The binder covers a patch of helices and connecting loops on a DUF2384 domain-containing protein from a Myxococcales bacterium, where hydrophobic side chains lie among charged ones. It is a minibinder of 72 residues. The structures and binding effects described here may be plausible, but all are computed and none is measured.

Target sequence: MATASAADLYHETYRLLGGVKTLKTRRRTPDAWVSLIRRGFRPSTLTAIADNTGVPVKSLLELISLPERTWARKSKKDEALSLPQSDRLYRIARAVARATEVFERRETAVDWLRTPNRALSGATPFAILDTEVGEEQVRTLLGRIEYGVYT

Starting binder: VILNPRERAEDILAALGLAQFYLRREFERNPRSRGLSAAALAAIARRFPGLSKREFDAIARQALREVQAERQ

Co-folded model of the target and the binder:
């Protein structure tokens, strides 16, 4: 059926993070992503996510634990975000890309990611992306919703 | 398809959560709505083929009750 390839998911994640204009590279391989995250995304990456997903900047700052005063300073000085903050932004973008495959509309996908869910013990999908275990829970739930495949 | 008890419980929770998600959006769109249309419910149910119609109908009723209670 219309299951997107892994390459399509990386491409959409790349686009949501601002593409070549923001990330300054056309490479989208896993090793390229590791390098970018370790160096730290530029502040414009957060702005690009906000613009491309409709998630307010304030909400993104809360999701990645970046205080508003620190954000203002980093934005003014074009100072890189920390590794953990960059990793969380990457996970947020990847989750939006994946959820968009499931719901077929980005607006619906983002709304779902922001909504408390009984299958996640009342947490929002966005809120639990701060850990690998939480991200796996979101990925598994989206898989169940997409096709309902059982063994 | 035969689901083990854990897989069934996970599907029930996933179906409940998804039904509640679409119900909240429906009530945001039309506060006087009575709930999801039969077509909307069928579309959700198709994502969970391991649940019987009877099971899904019960889940849909529970989702409506809980979302309506949130609105009080």
């Amino acid at each position: 059926m219309a299951t997107a390839s892994a390459a399509d998911l990386y491409h959409e994640t790349y686009r949501l993070l601002g593409g070549v204009k923001t990330l300054k590279t056309r490479r989208r391989t896993p090793d390229a992503w590791v390098s970018l995250i370790r160096r730290g995304f530029r502040p414009s990456t957060l702005t690009a996510i906000a613009d491309n997903t409709g998630v307010p900047v304030k909400s993104l700052l809360e999701l990645i634990s970046l205080p508003e005063r620190t954000w203002a300073r980093k934005s003014k000085k074009d100072e890189a975000l920390s590794l953990p903050q960059s990793d969380r932004l990457y996970r947020i973008a990847r989750a939006v890309a994946r959820a968009t495959e499931v719901f077929e509309r980005r607006e619906t996908a983002v709304d779902w990611l922001r909504t408390p869910n009984r299958a996640l013990s009342g947490a929002t999908p966005f809120a639990i992306l701060d850990t690998e275990v939480g991200e796996e829970q979101v990925r598994t739930l989206l898989g169940r919703i997409e096709y309902g495949v059982y063994t | 398809v035969i689901l083990n008890p854990r897989e069934r419980a996970e599907d029930i929770l996933a179906a409940l959560g998804l039904a509640q998600f679409y119900l909240r959006r429906e009530f945001e769109r039309n506060p006087r709505s009575r709930g999801l249309s039969a077509a909307a419910l069928a579309a959700i149910a198709r994502r969970f083929p391991g649940l019987s119609k009877r099971e899904f109908d019960a889940i849909a009723r529970q989702a409506l009750r809980e979302v309506q209670a949130e609105r009080q």

Every mutation is in the binder, and every residue numbered above 100 belongs to the target. Each mutant is made from and compared with the running best, initially the starting design.

## Mutant 1

What does p.Phe21Tyr + p.Tyr22Met + p.Arg24Ala do in the binder's first helix?

Prediction: It is very harmful, leaving no reliable binding pose. Phe21 originally rests against target Thr108, Asp111, Trp112 and Thr115, Tyr22 against Phe103, and Arg24 only grazes Thr115 and Pro116. Disturbing two neighbouring aromatic contacts is a likely cause, but the three mutations cannot be judged separately.

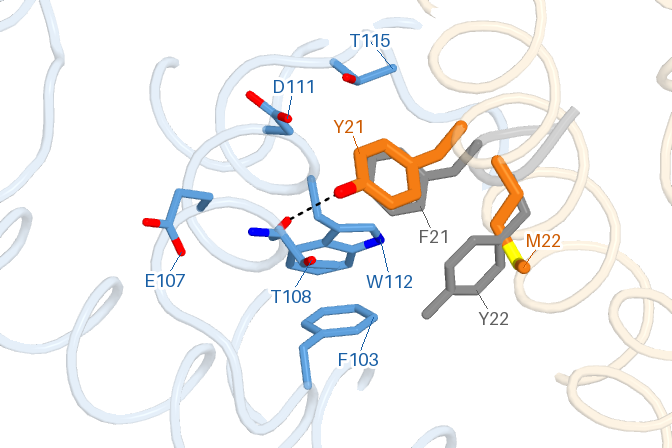
The p.Phe21Tyr + p.Tyr22Met mutations near target Phe103, Thr108, Asp111, Trp112 and Thr115, with old side chains gray, new ones orange and target residues blue. Each close-up shows one of several predicted models, with close polar atoms joined by dashes; the text goes by what most predictions agree on, which may be fewer bonds.

## Mutant 2

How does p.Arg47Leu, in the second helix, affect binding?

Prediction: The mutant comes out far behind and cannot be placed on the target with confidence. Arg47 hydrogen-bonds to the backbone of target Val102 and Ile145 and also leans on Ile145. Leucine offers hydrophobic surface but no side-chain hydrogen-bond donor, which probably explains the loss.

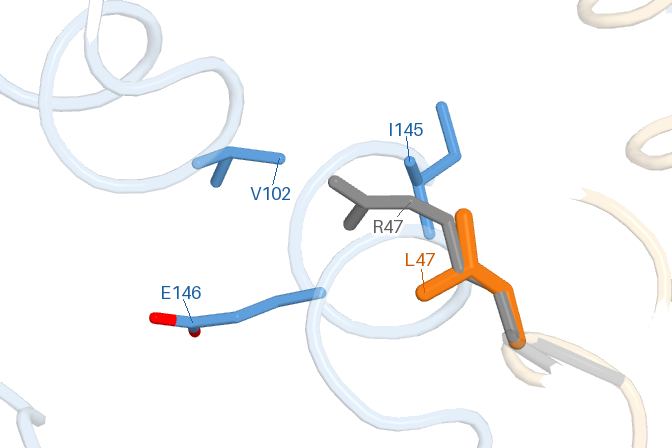
The p.Arg47Leu mutant laid onto the earlier pose, beside target Val102, Ile145 and Glu146.

## Mutant 3

What follows from the charge reversal p.Glu28Arg in the first helix?

Prediction: It is harmless, with no clear gain, and is not kept. Glu28 sits near the like charge of target Asp111, whereas Arg28 forms a salt bridge with it. Binder Arg25 also gains packing against Asp111, and Leu3 against Val149. These contacts look favourable and do not explain the unchanged outcome.

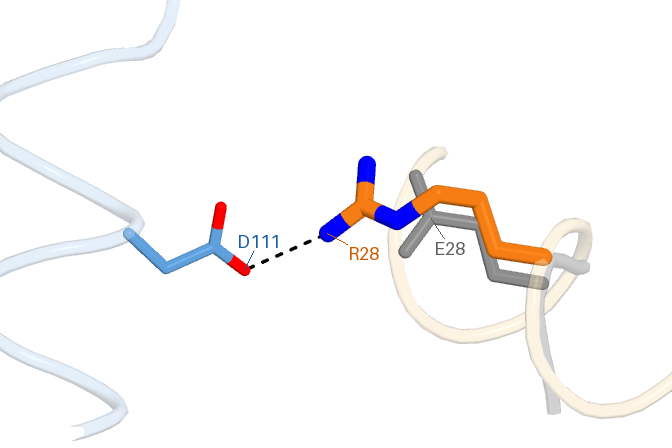
The p.Glu28Arg mutation beside target Asp111.

## Mutant 4

What happens when p.Gln20Glu adds a negative charge to the first helix?

Prediction: The mutant is expected to bind more tightly and becomes the running best. Gln20 only brushes target Arg118, but Glu20 forms a salt bridge with it, and binder Leu13 now touches Arg118 too. Glutamate is nearly the same shape as glutamine, so the gain probably comes from pairing opposite charges.

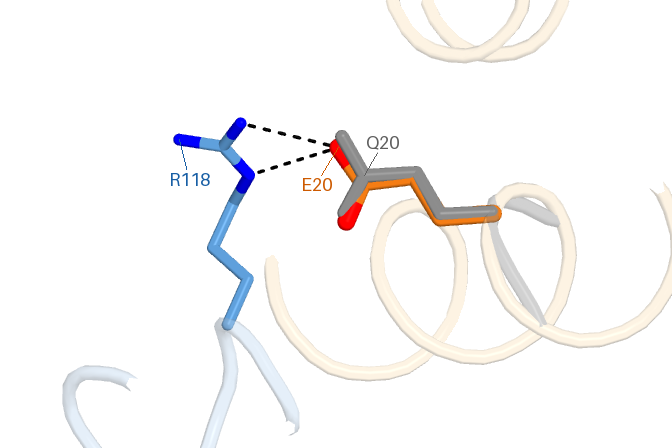
The p.Gln20Glu mutation beside target Arg118.

## Mutant 5

How does the design fare with p.Phe21Met?

Prediction: This is a large loss, with no dependable pose. Methionine is hydrophobic too, but its flexible chain lacks the broad, flat face that Phe21 presents to target Thr108, Asp111, Trp112 and Thr115. The site appears to need the shape of the ring as well as its nonpolar character.

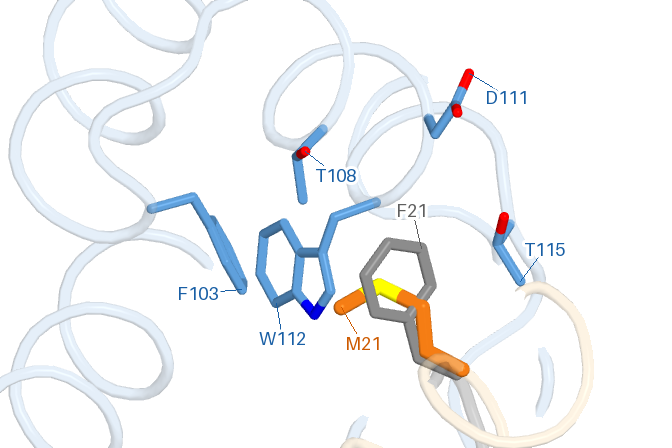
The p.Phe21Met mutant laid onto the earlier pose, near target Thr108, Asp111, Trp112 and Thr115.

## Mutant 6

What is the effect of p.Arg47Trp?

Prediction: Binding is modelled as much weaker, and no convincing pose emerges. Tryptophan has one side-chain hydrogen-bond donor, fixed in a bulky ring system. It probably cannot reach the backbone of both Val102 and Ile145 as arginine's long, flexible side chain does.

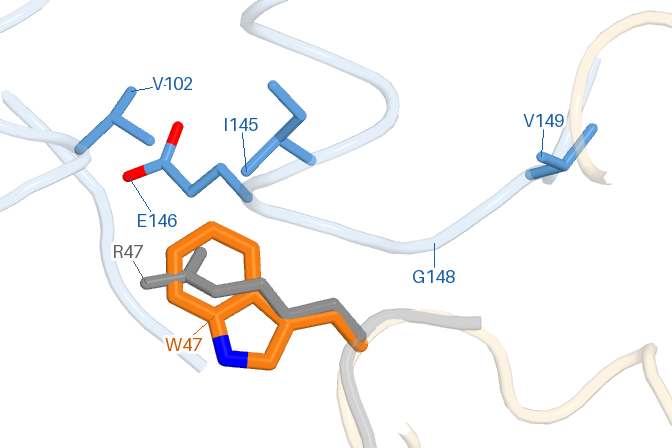
The p.Arg47Trp mutation near target Val102, Ile145 and Glu146.

## Mutant 7

What does p.Pro49Thr do in the loop after the second helix?

Prediction: It is harmful. Pro49 lies against target Tyr147, while Thr49 meets Tyr150 instead. Elsewhere, binder Glu7 gains a salt bridge with Arg144, Glu20 packs against Arg118, and Glu28 comes near the like-charged Asp111. These mixed changes give no clear explanation, though proline's rigidity may help hold the loop in place.

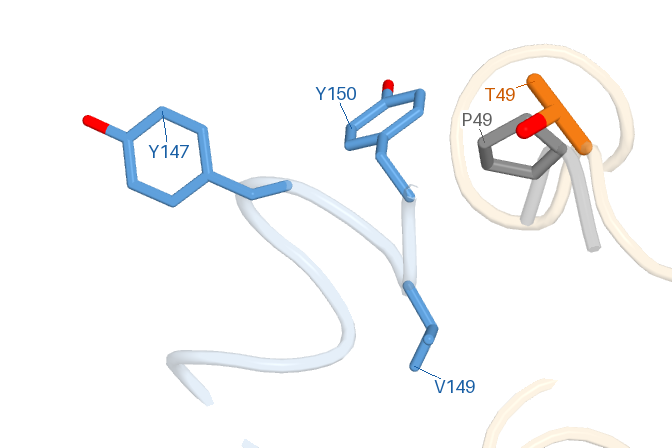
The p.Pro49Thr mutation near target Tyr147, Val149 and Tyr150.

## Mutant 8

Where does p.Leu13Met + p.Glu20Arg + p.Arg47Lys leave the design?

Prediction: It falls far behind, without a trustworthy pose. In the running best, Leu13 contacts target Arg118 and Ala119, Glu20 pairs with Arg118, and Arg47 binds the target backbone. Arg20 would face a like charge, and lysine keeps the charge at 47 but loses the forked guanidinium group. Any of the three mutations could contribute.

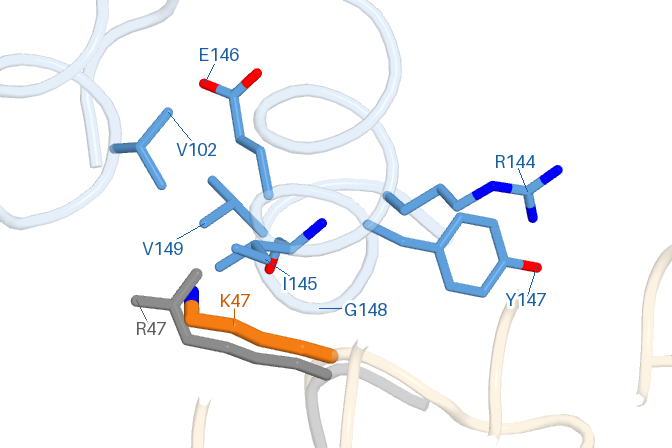
The p.Arg47Lys mutation laid onto the earlier pose, near target Val102, Ile145 and Glu146.

## Mutant 9

What comes of p.Leu13Met + p.Arg25Glu + p.Arg46Ser?

Prediction: The combination is very harmful, and its pose is uncertain. Arg25 normally packs against and hydrogen-bonds to target Thr108 while forming a salt bridge with Asp111, which glutamate would repel. That is a plausible cause, but Leu13's packing is also at stake, and Arg46 may matter despite having no stable target contact.

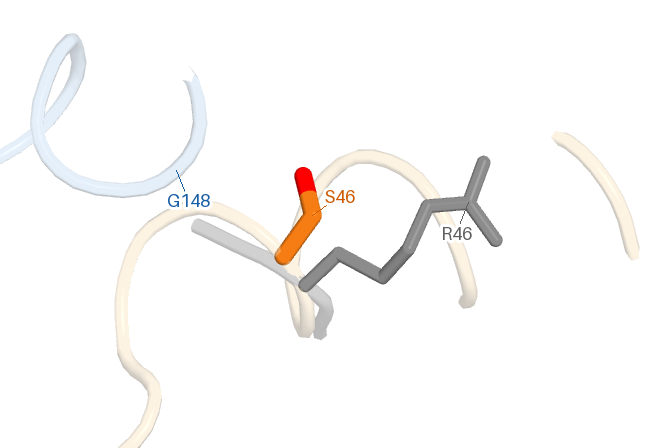
The p.Arg46Ser mutation laid onto the earlier pose, near target Gly148.

## Mutant 10

What does p.Glu28Arg do in a binder that now carries Glu20?

Prediction: This time it is helpful, and it joins the running best. Glu28 has no consistent target contact in this background, whereas Arg28 forms a salt bridge with Asp111, giving that acid a second positive partner alongside Arg25. The same bridge brought no clear gain in mutant 3. Its value may depend on the background, though the contacts do not show why.

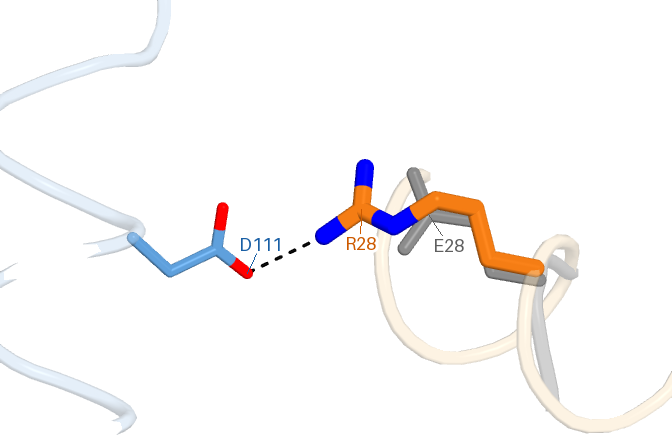
The p.Glu28Arg mutation next to target Asp111.

## Mutant 11

How does the neutral, polar replacement p.Arg47Gln fare?

Prediction: It is expected to bind far more weakly. Gln47 only skims target Arg144, Ile145 and Gly148, and both backbone hydrogen bonds are gone. Glutamine can donate hydrogen bonds, but it is shorter and uncharged, so polarity alone seems insufficient.

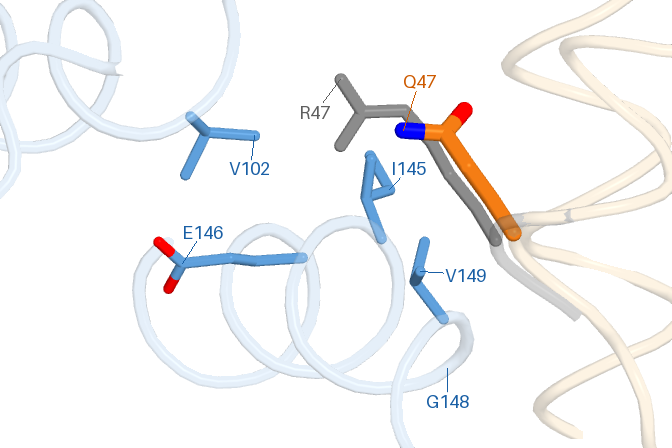
The p.Arg47Gln mutation near target Val102, Ile145 and Gly148.

## Mutant 12

What is the result of p.Arg8Lys in the first helix?

Prediction: It is harmless and leaves the running best in place. Neither side chain makes a lasting contact with the target, and the positive charge is preserved, so there is probably little for the interface to gain or lose.

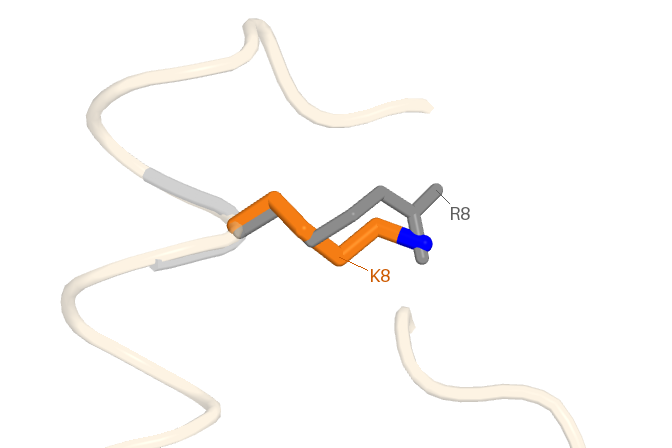
The p.Arg8Lys mutation, with no target residue close enough to be drawn.

## Mutant 13

What about p.Ile2Lys, in the loop at the binder's N terminus?

Prediction: The mutant comes out about level and is not carried forward. Trading a hydrophobic side chain for a charged one is a big chemical change, but neither engages the target steadily, which presumably accounts for the tolerance.

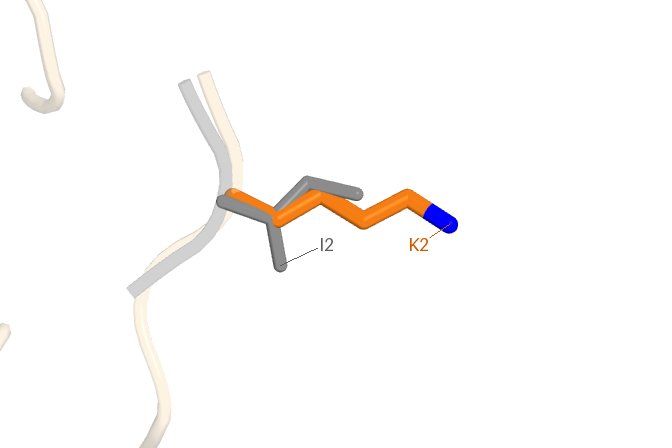
The p.Ile2Lys mutation, with no target residue near enough to show.

## Mutant 14

How does the long, unbranched side chain of p.Arg47Met perform?

Prediction: It brings a large loss. Met47 settles against target Val149, giving up the packing on Ile145 and the hydrogen bonds to the backbone of Val102 and Ile145. Together with leucine, tryptophan and glutamine, it suggests that this site needs arginine's combination of reach, charge and multiple donors.

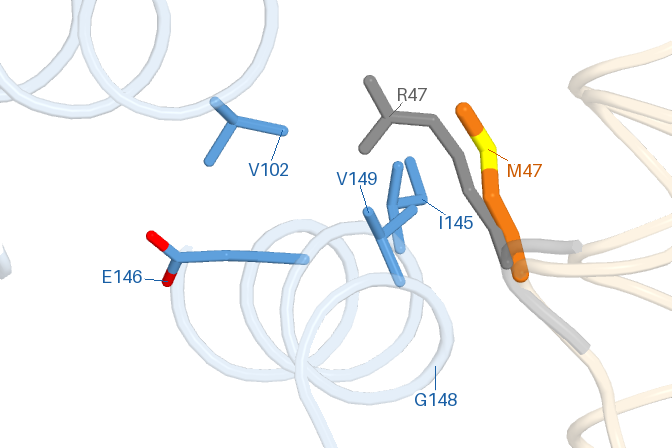
The p.Arg47Met mutation near target Val102, Ile145 and Val149.

## Mutant 15

What does p.Glu10Leu + p.Ala19Leu + p.Ala43Lys do across the first two helices?

Prediction: It comes out ahead, and all three mutations enter the running best. Leu10 packs against target Arg144 as Glu10 did, while positions 19 and 43 have no regular target contact before or after. Binder Glu7 gains packing against Arg144, and Glu66 loses its packing against Arg118. Leucine may suit the hydrocarbon stem of Arg144, or the other mutations may steady the fold, but none can be credited alone.

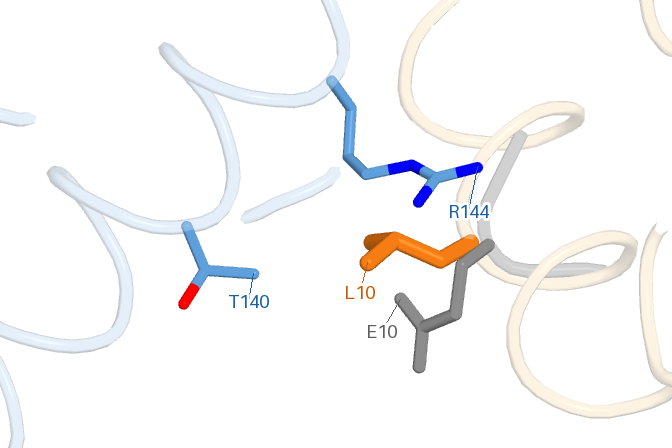
The p.Glu10Leu mutation beside target Thr140 and Arg144.

## Mutant 16

What is the consequence of p.Asp11Tyr, one position along?

Prediction: Binding is modelled as weaker. Asp11 forms a salt bridge with target Arg144, whereas Tyr11 finds no stable partner. Binder Ala14 gains contact with Arg144, but packing is lost between Glu7 and Arg144, Phe48 and Ile145, and Pro49 and Gly148. The charge pair probably helps seat this part of the binder.

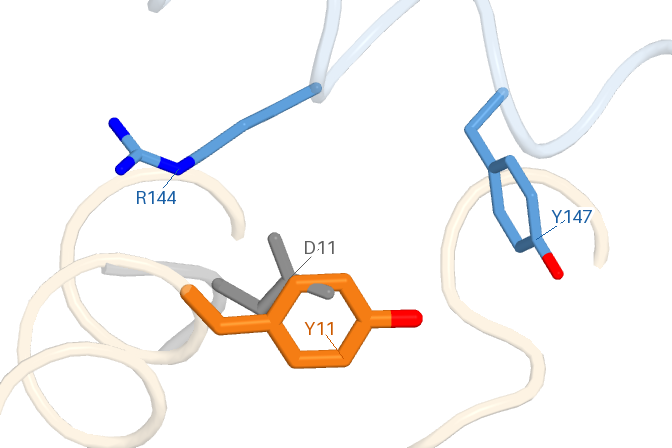
The p.Asp11Tyr mutation near target Arg144 and Tyr147.

## Mutant 17

What happens when p.Ala14Leu enlarges a side chain in the first helix?

Prediction: It is harmful. Ala14 lightly touches target Ala119 and Leu141, and Leu14 packs against both as well as Arg144. However, binder Leu18 and Phe48 both lose contact with Ile145. The extra bulk may act as a wedge, making local contacts at the expense of neighbouring ones.

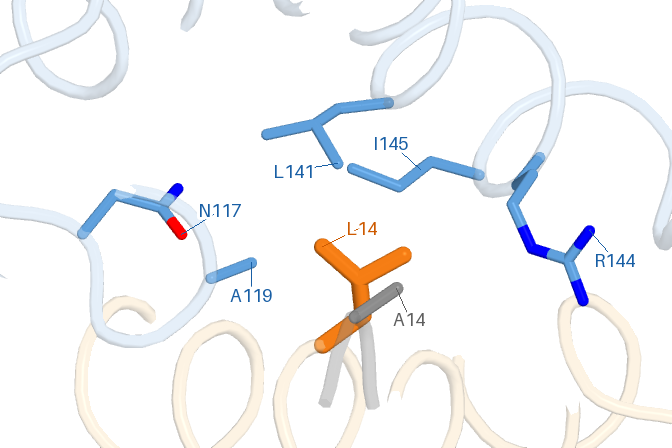
The p.Ala14Leu mutation among target Ala119, Leu141, Arg144 and Ile145.

## Mutant 18

How does p.Leu18Ser, a helical turn further on, affect the interface?

Prediction: The loss is large, and no credible pose remains. Leu18 nestles against target Phe103 and Ile145. Small, polar serine would leave these hydrophobic side chains poorly covered, which suggests that this packing is central to the interface.

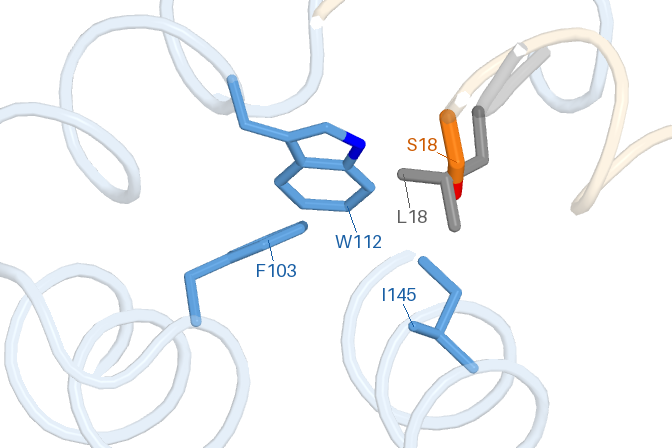
The p.Leu18Ser mutation near target Phe103, Trp112 and Ile145.

## Mutant 19

What does p.Leu3Phe do in the N-terminal loop?

Prediction: It comes out behind. Leu3 has only a glancing contact with target Arg144, and Phe3 has no persistent contact at all. So small a change at the interface does not readily explain the loss.

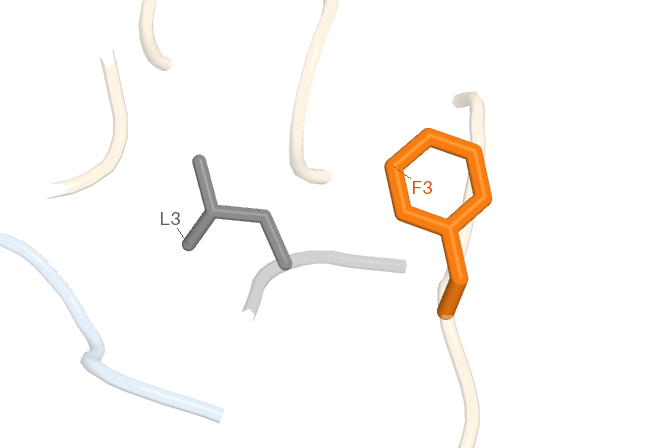
The p.Leu3Phe mutation with the old binder laid onto the new pose and no target residue close enough to be drawn.

## What the target wants

The best design overall is mutant 15, which differs from the start by p.Glu10Leu + p.Ala19Leu + p.Gln20Glu + p.Glu28Arg + p.Ala43Lys. It comes out far ahead of the starting design in the prediction, with a confidently modelled interface.

Final binder: VILNPRERALDILAALGLLEFYLRREFRRNPRSRGLSAAALAKIARRFPGLSKREFDAIARQALREVQAERQ

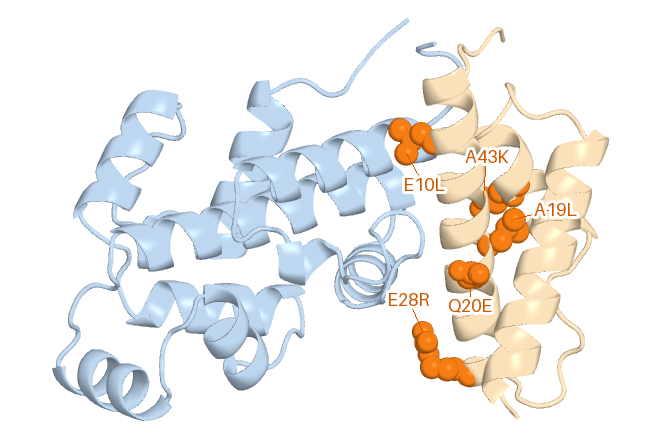
The final complex, with the target pale blue, the binder pale orange and the side chains that differ from the start as orange spheres.

The predictions favor a hydrophobic centre, with binder Leu18 against target Phe103 and Ile145, and the ring of Phe21 against Trp112 and its neighbours. Tyr22 and Phe48 add packing, though neither is tested alone. Position 47 calls for arginine, which reaches the backbone of Val102 and Ile145. Small alanine is preferred at 14, proline at 49 and leucine at 3.

Around that centre, the predictions favor complementary charges. Binder Glu7 and Asp11 pair with target Arg144, Glu20 and Glu66 with Arg118, and Arg25 and Arg28 with Asp111. Leucines at 10, 13 and 16 lie against the two target arginines, while positions 2 and 8 tolerate lysine.

The changes to avoid, on these predictions, are replacing Arg47, removing the ring at 21, making 18 small and polar, crowding 14 and dropping the acid at 11. Reversing the charges of Glu20 or Arg25 also looks risky, although that evidence comes only from combined mutations.